The target is a protein from Hahella that contains a ferric siderophore reductase C-terminal domain, and the sequence here may cover only part of it. The binder is an 80-residue minibinder.

Target sequence: MPTQSPIYQSDATAPLDALLQAAALAHPALAGEISADNAGLIGAQTDNHDILTQLHEYWRAACPEAGRPYWAVRSWTMLIWQPTFIAVAAVHGVGVAAPLSTLGQKYAQGIVAGFRIPPVALRPAPVPLLIERSGAELAQLCEALLAQLNRIAKVKPLIAMRLVADSLLSALARLSLLTPAPSNEDIQQWAQAWLRAMNLCGYSSLTPVPLSNGRLQLTLDRKACCLHYLRQDGELCASCPKQKPEVRIKRLTEEWNAYA

Starting binder: MKEAFKKIRIFVLKFFFKQLFGDDSFDDEQLEKAPHIDEETLLKMLSSLKDKVKERMVKEFKDEEGGEELKEVIEEVKKQ

Computed backbone of the complex, before any changes:
């Protein structure tokens, strides 16, 4: 009887495993599992009221001095960072579209981190098509989550979607840490394509800063404020739009110079 | 060795969450309970940081449980 050893038995699941690996390289808290069971997780098609209430109350209790706008913005950025990072990792790290509509997100103690994706086949496609598909699905997920969060803690749609754009472009800028890294020109083209796909053109952008090693690093040039300065111990984020440009560039350079 | 990797994880999580959210208001207990990537991938991420950042971590934990093992792990990462 002939052997069946030359076939790769994991072809159907190989892109899923590659997606989990690509996500893990993007952030140390972006830990994924393959599972169809999303019970108790945050999802685009589930009633997240209890979890969102816990998330909001955590930040209200942790930072009472920072006020309602801070608690709402922190809750929102916790909800959307994984979907944006996963979407970028799937398209640009693997060449597939992540199943964002069925994504489950884990919550504990003020942090939304860890995720589940269902055991479905993910098929390769050209990057422009993947950006269109993933951008549409990501926009729908963000709309669903924002509607639910706004029943608990209001974030104005313009601010909420600028924060999504910031998170998405942050994930794209971090592609420069890959080996081999895409060119800045490619990353800029992809950034514009993602913003178009989500109808967020002009909501955020990437600008180069020089690093100590001579490379030009694309960094976030955001319009939205993270409101971190409202905390008693807080100061402006390195990318904060409230800073003079030369201060922002210096701080972003210092931040990105931490990478080898 | 378990203690060394716990400390590496906490440091790396604080570093990357600060990059992502612009603050470092997360406490160690909160970060210990957060989902996390495997140790092999964590070390890969750690190797992407400059040596001065890794040395800052070694100094921070030198007198704590697992500090010597953490130093050994960091020395191995630096060879890559």
């Amino acid at each position: 009887m002939p052997t069946q050893s030359p076939i790769y038995q994991s072809d159907a699941t190989a892109p899923l495993d590659a997606l989990l690996q690509a996500a893990a390289l993007a952030h140390p808290a972006l830990a994924g599992e393959i599972s169809a069971d999303n019970a108790g997780l945050i999802g685009a098609q589930t009633d997240n009221h209890d979890i969102l209430t816990q998330l909001h109350e955590y930040w209200r209790a942790a930072c009472p001095e920072a006020g309602r706008p801070y608690w709402a913005v922190r809750s929102w950025t916790m909800l959307i960072w994984q979907p944006t990072f996963i979407a970028v990792a799937a398209v640009h790290g693997v060449g597939v579209a992540a199943p964002l509509s069925t994504l489950g997100q884990k919550y504990a103690q003020g942090i939304v981190a860890g995720f589940r994706i269902p055991p479905v086949a993910l098929r390769p496609a050209p990057v422009p098509l993947l950006i269109e598909r993933s951008g549409a699905e990501l926009a729908q997920l963000c709309e669903a989550l924002l509607a639910q969060l706004n029943r608990i803690a209001k974030v104005k749609p313009l601010i909420a979607m600028r924060l999504v754009a910031d998170s998405l472009l942050s994930a794209l800028a971090r592609l420069s840490l890959l080996t081999p890294a895409p060119s800045n020109e490619d990353i800029q083209q992809w950034a514009q394509a993602w913003l178009r796909a989500m109808n967020l053109c002009g909501y955020s952008s990437l600008t180069p800063v020089p690093l100590s090693n001579g490379r030009l690093q694309l960094t976030l040039d955001r319009k939205a404020c993270c409101l971190h300065y409202l905390r008693q111990d807080g100061e402006l984020c390195a990318s904060c739009p409230k800073q003079k440009p030369e201060v922002r560039i210096k701080r972003l350079t210092e931040e990105w110079n931490a990478y080898a | 060795m378990k203690e060394a990797f716990k400390k590496i994880r906490i440091f790396v999580l604080k570093f990357f969450f600060k990059q992502l959210f612009g603050d470092d208001s997360f406490d160690d207990e909160q970060l210990e309970k957060a989902p996390h990537i495997d140790e092999e991938t964590l070390l890969k991420m750690l190797s992407s940081l400059k040596d001065k950042v890794k040395e800052r971590m070694v100094k921070e934990f030198k007198d704590e449980e697992g500090g010597e093992e953490l130093k050994e792990v960091i020395e191995e990462v630096k060879k890559q």

The site spans a loop from His27 to Ala29, a hydrophobic patch around Met78, Trp81 and Phe85, a strand carrying Ile111, and a polar region around Arg74 and His228. All structures and effects on binding here are computed, not measured, and may be mistaken.

Each round mutates the working design, the best so far, and is judged against it. Mutated residues are the binder's, and the partners they touch are the target's.

## Round 1: L13W

Leu13, in the binder's first helix, rests against Pro28 and Ala29. L13W ranks far lower. Tryptophan reaches Ala113 but leaves Pro28, and binder Ile37 loses its backbone hydrogen bond to that proline. The ring is probably too bulky here.

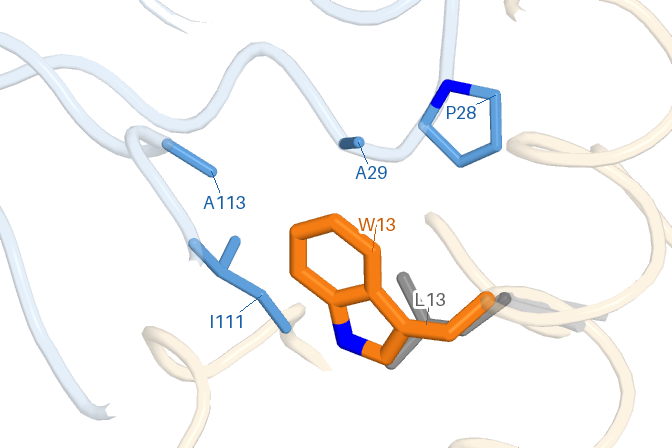
L13W near target Pro28, Ala29 and Ala113, with the old side chain gray, the new one orange and target residues blue. Throughout, dashed lines are the polar contacts of just the one model drawn; the text goes by what most predictions agree on, which may be fewer bonds.

## Round 2: F26V + E29S + L31I

Phe26, in a loop, lies against Trp59, Met78 and Ile111, while Glu29 and Leu31 in the second helix graze Gln109 and Ile111. The combination is computed to be strongly unfavorable. Val26 keeps only Ile111. Losing the aromatic ring is a plausible cause, though it isn't tested alone.

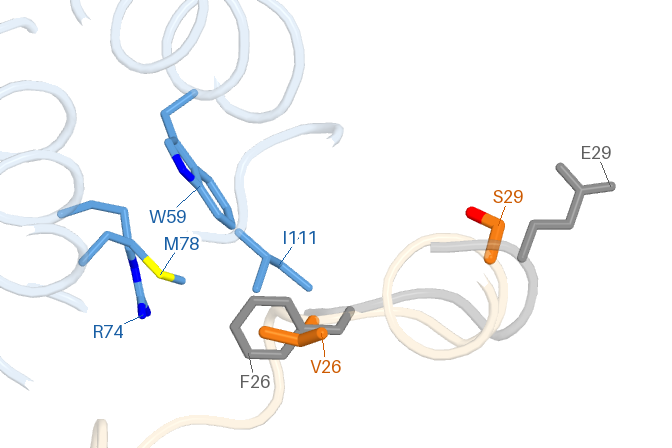
F26V and E29S with target Trp59, Met78 and Ile111.

## Round 3: L13R

L13R puts a charge where leucine meets Pro28 and Ala29. The design ranks much lower. Arginine only brushes the pair, suggesting that a long, charged side chain suits this nonpolar spot poorly.

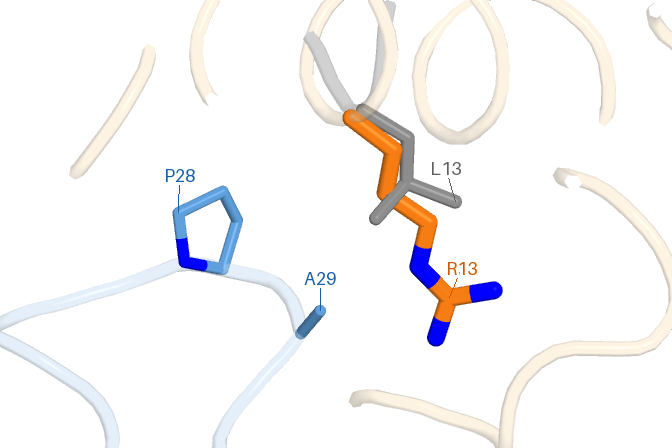
L13R beside target Pro28 and Ala29.

## Round 4: L20W

Leu20, late in the first helix, contacts Trp81 and Phe85. L20W is computed to be unfavorable. Tryptophan keeps Trp81 but trades Phe85 for Asp166, Ser167 and Ser170, polar neighbors that may offer its ring little.

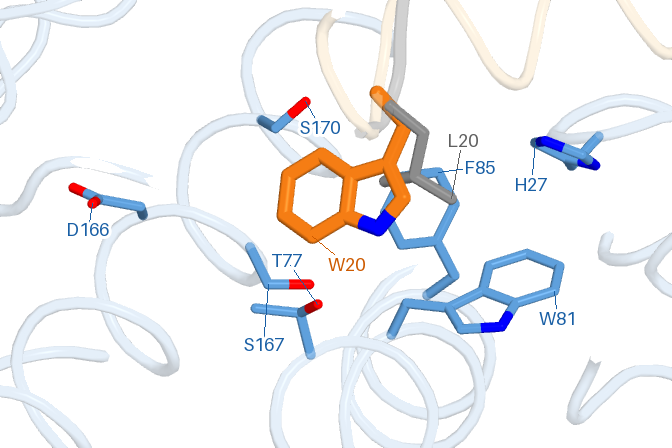
L20W among target Trp81, Phe85, Asp166 and Ser167.

## Round 5: L20Q

L20Q swaps that same leucine, against Trp81 and Phe85, for an amide. It ranks higher and becomes the working design. Gln20 still touches Phe85 and adds a hydrogen bond to His27. The backbone of binder Phe21 gains hydrogen bonds to Arg74 and His228, although binder Asp23 loses its salt bridge to Arg74. A slim polar side chain seems to suit this edge of the aromatic patch.

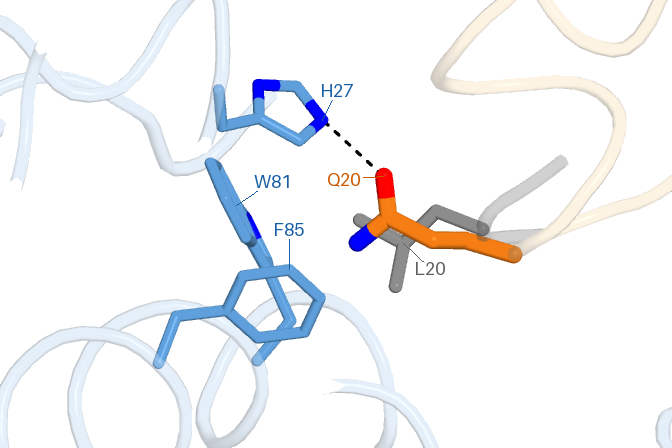
L20Q with target His27, Trp81 and Phe85.

## Round 6: E29A + Q30I + K44R

Gln30, in the second helix, hydrogen-bonds to Tyr58 and the backbone of Gln109. Glu29 skims Gln109, and Lys44 in the third helix skims Gln21 and Leu25. Together the mutations rank far lower. Ala29 loses contact and Arg44 leans on Leu25. Ile30 touches Tyr58 and Ile111 but cannot replace glutamine's hydrogen bonds, which may contribute to the drop.

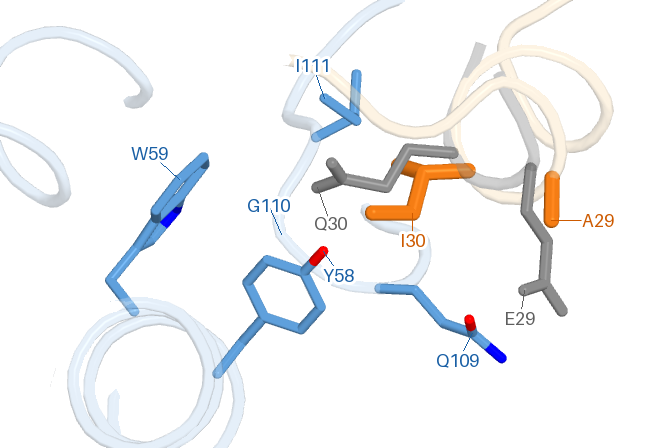
Q30I and E29A near target Tyr58, Gln109 and Ile111.

## Round 7: Q30E

Q30E alone preserves the shape of the glutamine linking Tyr58 and Gln109. It is computed to be highly unfavorable. Glutamate keeps the Tyr58 hydrogen bond but loses the one to Gln109. That backbone probably needs a hydrogen-bond donor, which neither glutamate nor isoleucine supplies.

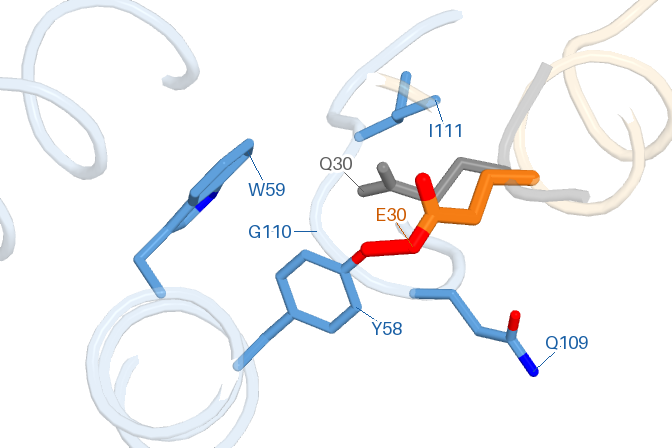
Q30E with target Tyr58 and Gln109.

## Round 8: Q20H + G22D + D23P

Gln20 engages His27 and Phe85. In the following loop, Gly22 brushes His228 and Cys237, and Asp23's backbone bonds to His228. This set ranks much lower. Asp22 gains a hydrogen bond to His228, but His20 gives up the His27 bond, Pro23 has no steady partner, and binder Phe21 loses its backbone bonds. No single mutation can be blamed.

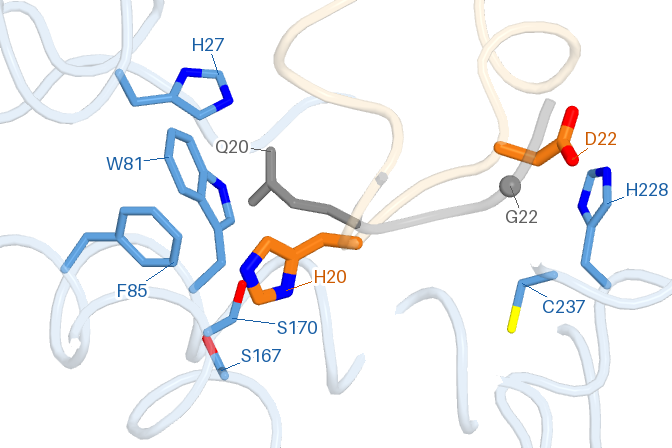
Q20H and G22D with target His27, Phe85 and His228.

## Round 9: V12T + P35I + V53I

Val12 touches Pro28, Pro35 sits in a loop against Ala113 and Gly114, and Val53 in the fourth helix meets Ala258. The trio is computed to be unfavorable. Thr12 keeps Pro28, Ile35 shifts toward Ala29 and Ile111, and Ile53 meets Leu177 and Tyr259. Binder Lys50 ends up near the like-charged Arg215, one possible cost.

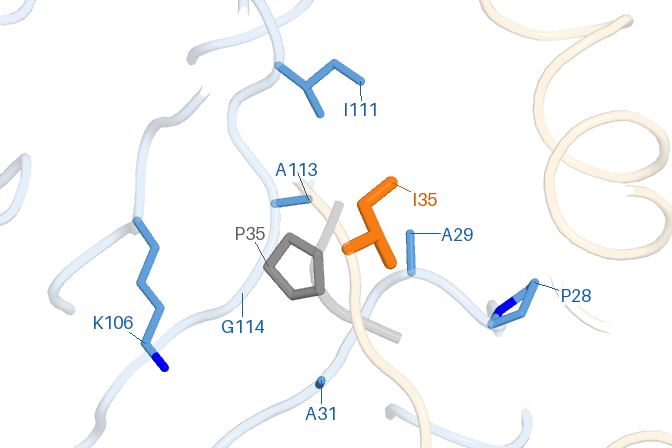
P35I with target Ala29, Ile111, Ala113 and Gly114.

## Round 10: L13S + M45K + L49P

Leu13 covers Pro28 and Ala29, Met45 in the third helix lies along Leu25, His27 and Pro28, and Leu49 meets Tyr259. The result ranks far lower. Ser13 and Pro49 make only glancing contact, and Lys45 trades packing for a hydrogen bond to Leu25's backbone. The combined loss of hydrophobic contact is a likely reason.

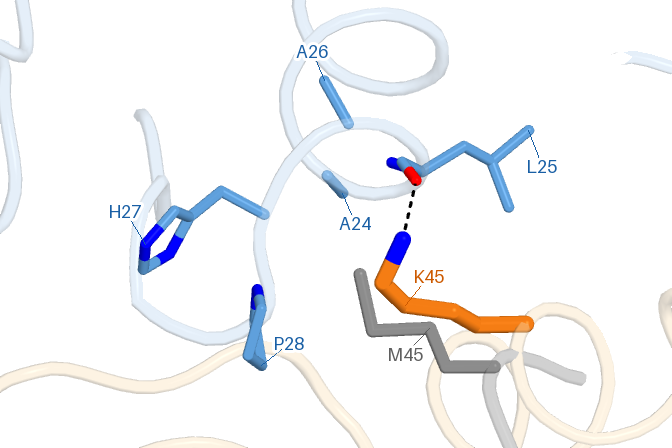
M45K beside target Leu25, His27 and Pro28.

## Round 11: D23S

Asp23 holds His228 through its backbone. With D23S the ranking is essentially unchanged, so the working design stays. Serine keeps that bond and adds one to Glu235, which suggests the acidic side chain is dispensable.

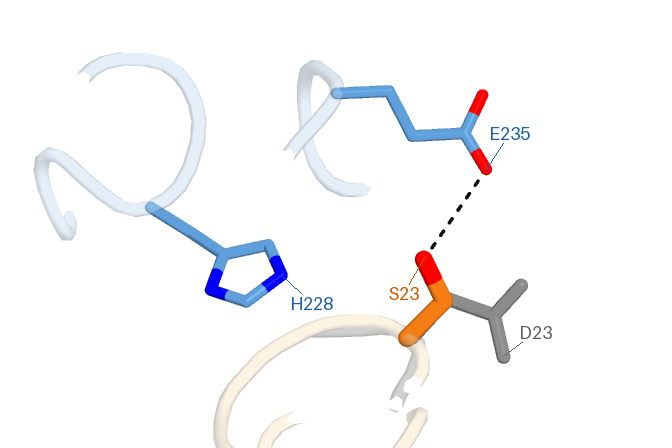
D23S with target His228 and Glu235.

## Round 12: T41L

Thr41, in the third helix, rests on Ala24. T41L is computed to be about neutral and is not kept. Leucine only grazes Gln21, Ala24 and Leu25, so its extra bulk apparently buries little.

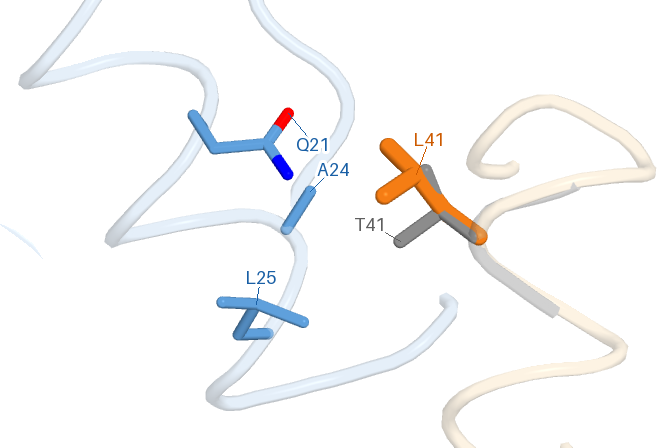
T41L near target Gln21, Ala24 and Leu25.

## Round 13: E29F + K33I + S47G

Glu29 brushes Gln109, Lys33 lies against it, and Ser47 skims Ala260. These mutations rank much lower. Ile33 meets Ile111, while Phe29 and Gly47 find no steady partner. Binder Phe21 and Asp24 lose backbone hydrogen bonds, hinting at a wider shift that the local contacts don't explain.

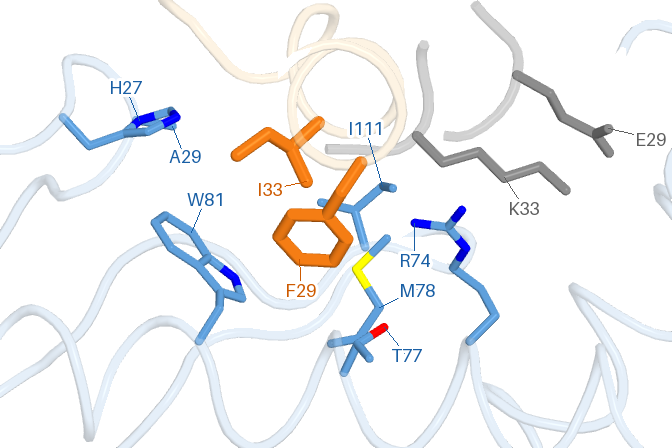
K33I and E29F, with the old binder overlaid on the new pose, near target Ala29, Trp81 and Ile111.

## Round 14: K33R

K33R keeps the positive charge of the lysine beside Gln109. It ranks about level and is not carried forward. Arginine makes no lasting contact, so Lys33's contact probably matters little.

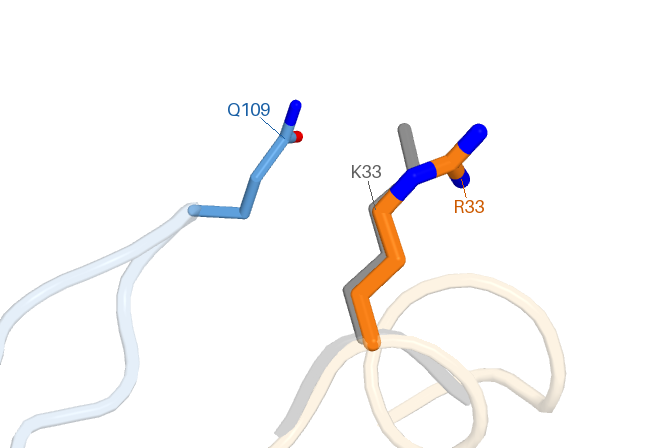
K33R near target Gln109.

## Round 15: R9W + L13V + D23P

Arg9, in the first helix, has no steady partner. Leu13 touches Pro28 and Ala29, and Asp23's backbone bonds to His228. The combination is computed to be favorable and becomes the working design, joining L20Q.

Trp9 lies against Pro28 and hydrogen-bonds to its backbone, and Val13 keeps both of leucine's partners. Pro23 retains the backbone bond while nestling against His228, and binder Lys44 gains a salt bridge to Asp11. Fuller coverage of Pro28 may help, but the mutations aren't separated. D23P also appeared in round 8, so its effect may depend on its neighbors.

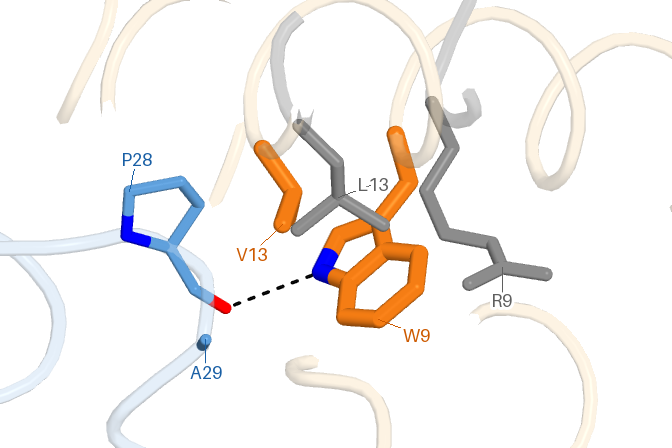
L13V and R9W with target Pro28 and Ala29.

## Round 16: G22T + D24W + L42F

Gly22 skims His228 and Cys237, Asp24's backbone bonds to Arg231, and Leu42 brushes Pro28. The set ranks lower. Thr22 meets Cys226, Phe42 has no steady contact, and Trp24 settles against Arg74, Thr77, Met78 and Trp81. Binder Phe21 loses Met78 and moves toward Asp166, so the tryptophan may be competing for its place.

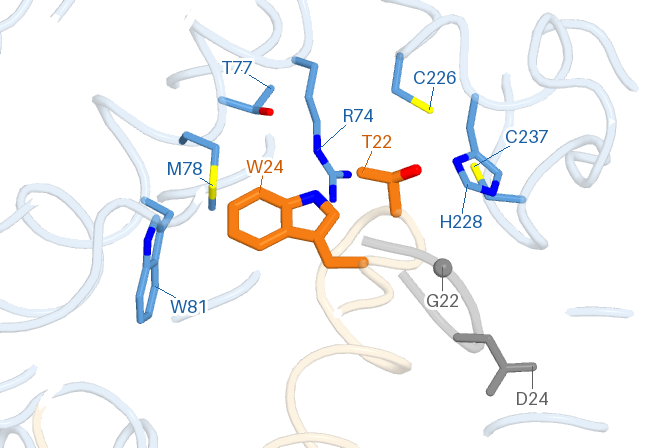
D24W and G22T, with the old binder overlaid on the new pose, near target Met78, Trp81 and Cys226.

## Round 17: V13N

Val13 contacts Pro28 and Ala29. V13N is computed to be unfavorable. Asparagine keeps only Pro28, and binder Trp9 no longer lies against that proline. As in earlier rounds, this position seems to prefer a modest hydrophobic side chain.

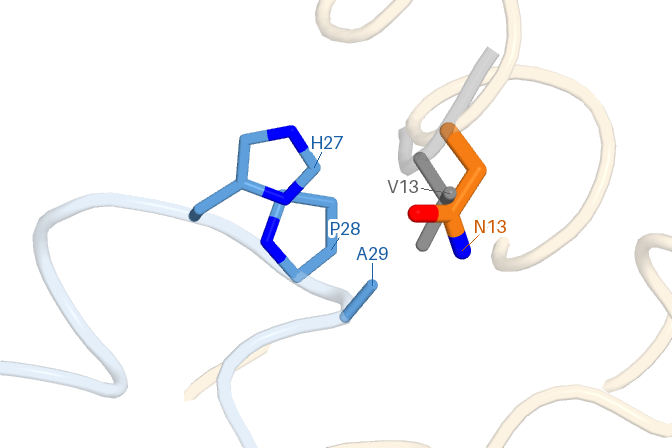
V13N with target Pro28 and Ala29.

## Round 18: V53L

Val53 now rests against Leu177. V53L ranks lower. Leucine adds Tyr259, but binder Trp9 and Pro23 lose their packing and the Lys44 salt bridge disappears. The larger side chain may nudge the whole binder out of position.

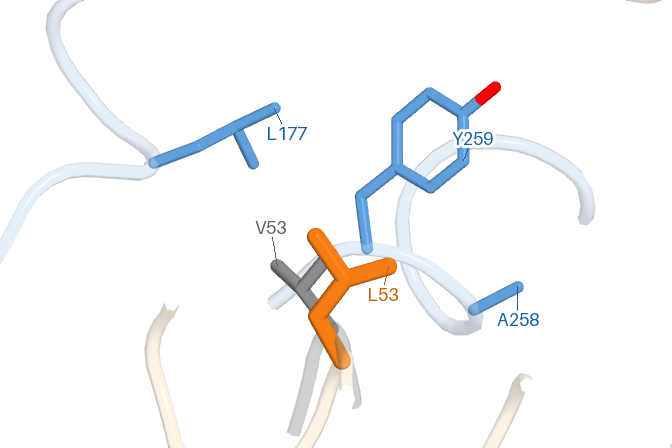
V53L with target Leu177 and Tyr259.

## What the target wants

The best design comes from round 15 and carries R9W + L13V + L20Q + D23P. It ranks far higher than the start, and its interface is predicted with confidence.

Final binder: MKEAFKKIWIFVVKFFFKQQFGPDSFDDEQLEKAPHIDEETLLKMLSSLKDKVKERMVKEFKDEEGGEELKEVIEEVKKQ

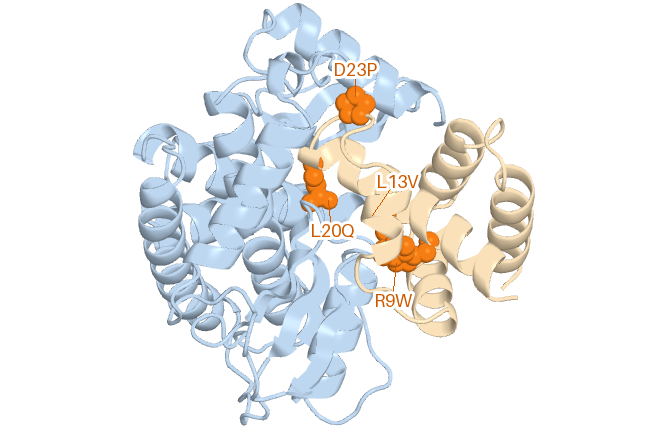
The final complex, with the target pale blue, the binder pale orange and side chains that differ from the start as orange spheres.

The predictions favor hydrophobic cover over the target's Pro28 and Ala29, supplied by binder Trp9, Val12, Val13, Phe16, Ile37 and Met45. Position 13 does best with leucine or valine, and worse with bulky, charged or polar residues. Binder Phe21 and Phe26 provide aromatic packing around target Met78, though neither is mutated alone.

The best-supported polar choices are the binder's glutamines: Gln20 for target His27, and Gln30 for Tyr58 and the Gln109 backbone. The binder's stretch from 21 to 25 holds target Arg74, His228 and Arg231 largely through backbone hydrogen bonds, while positions 23, 33 and 41 tolerate some change.

The modelled results argue against an acid at binder position 30, extra bulk at 20 or 53, and new contacts that come at the expense of established ones.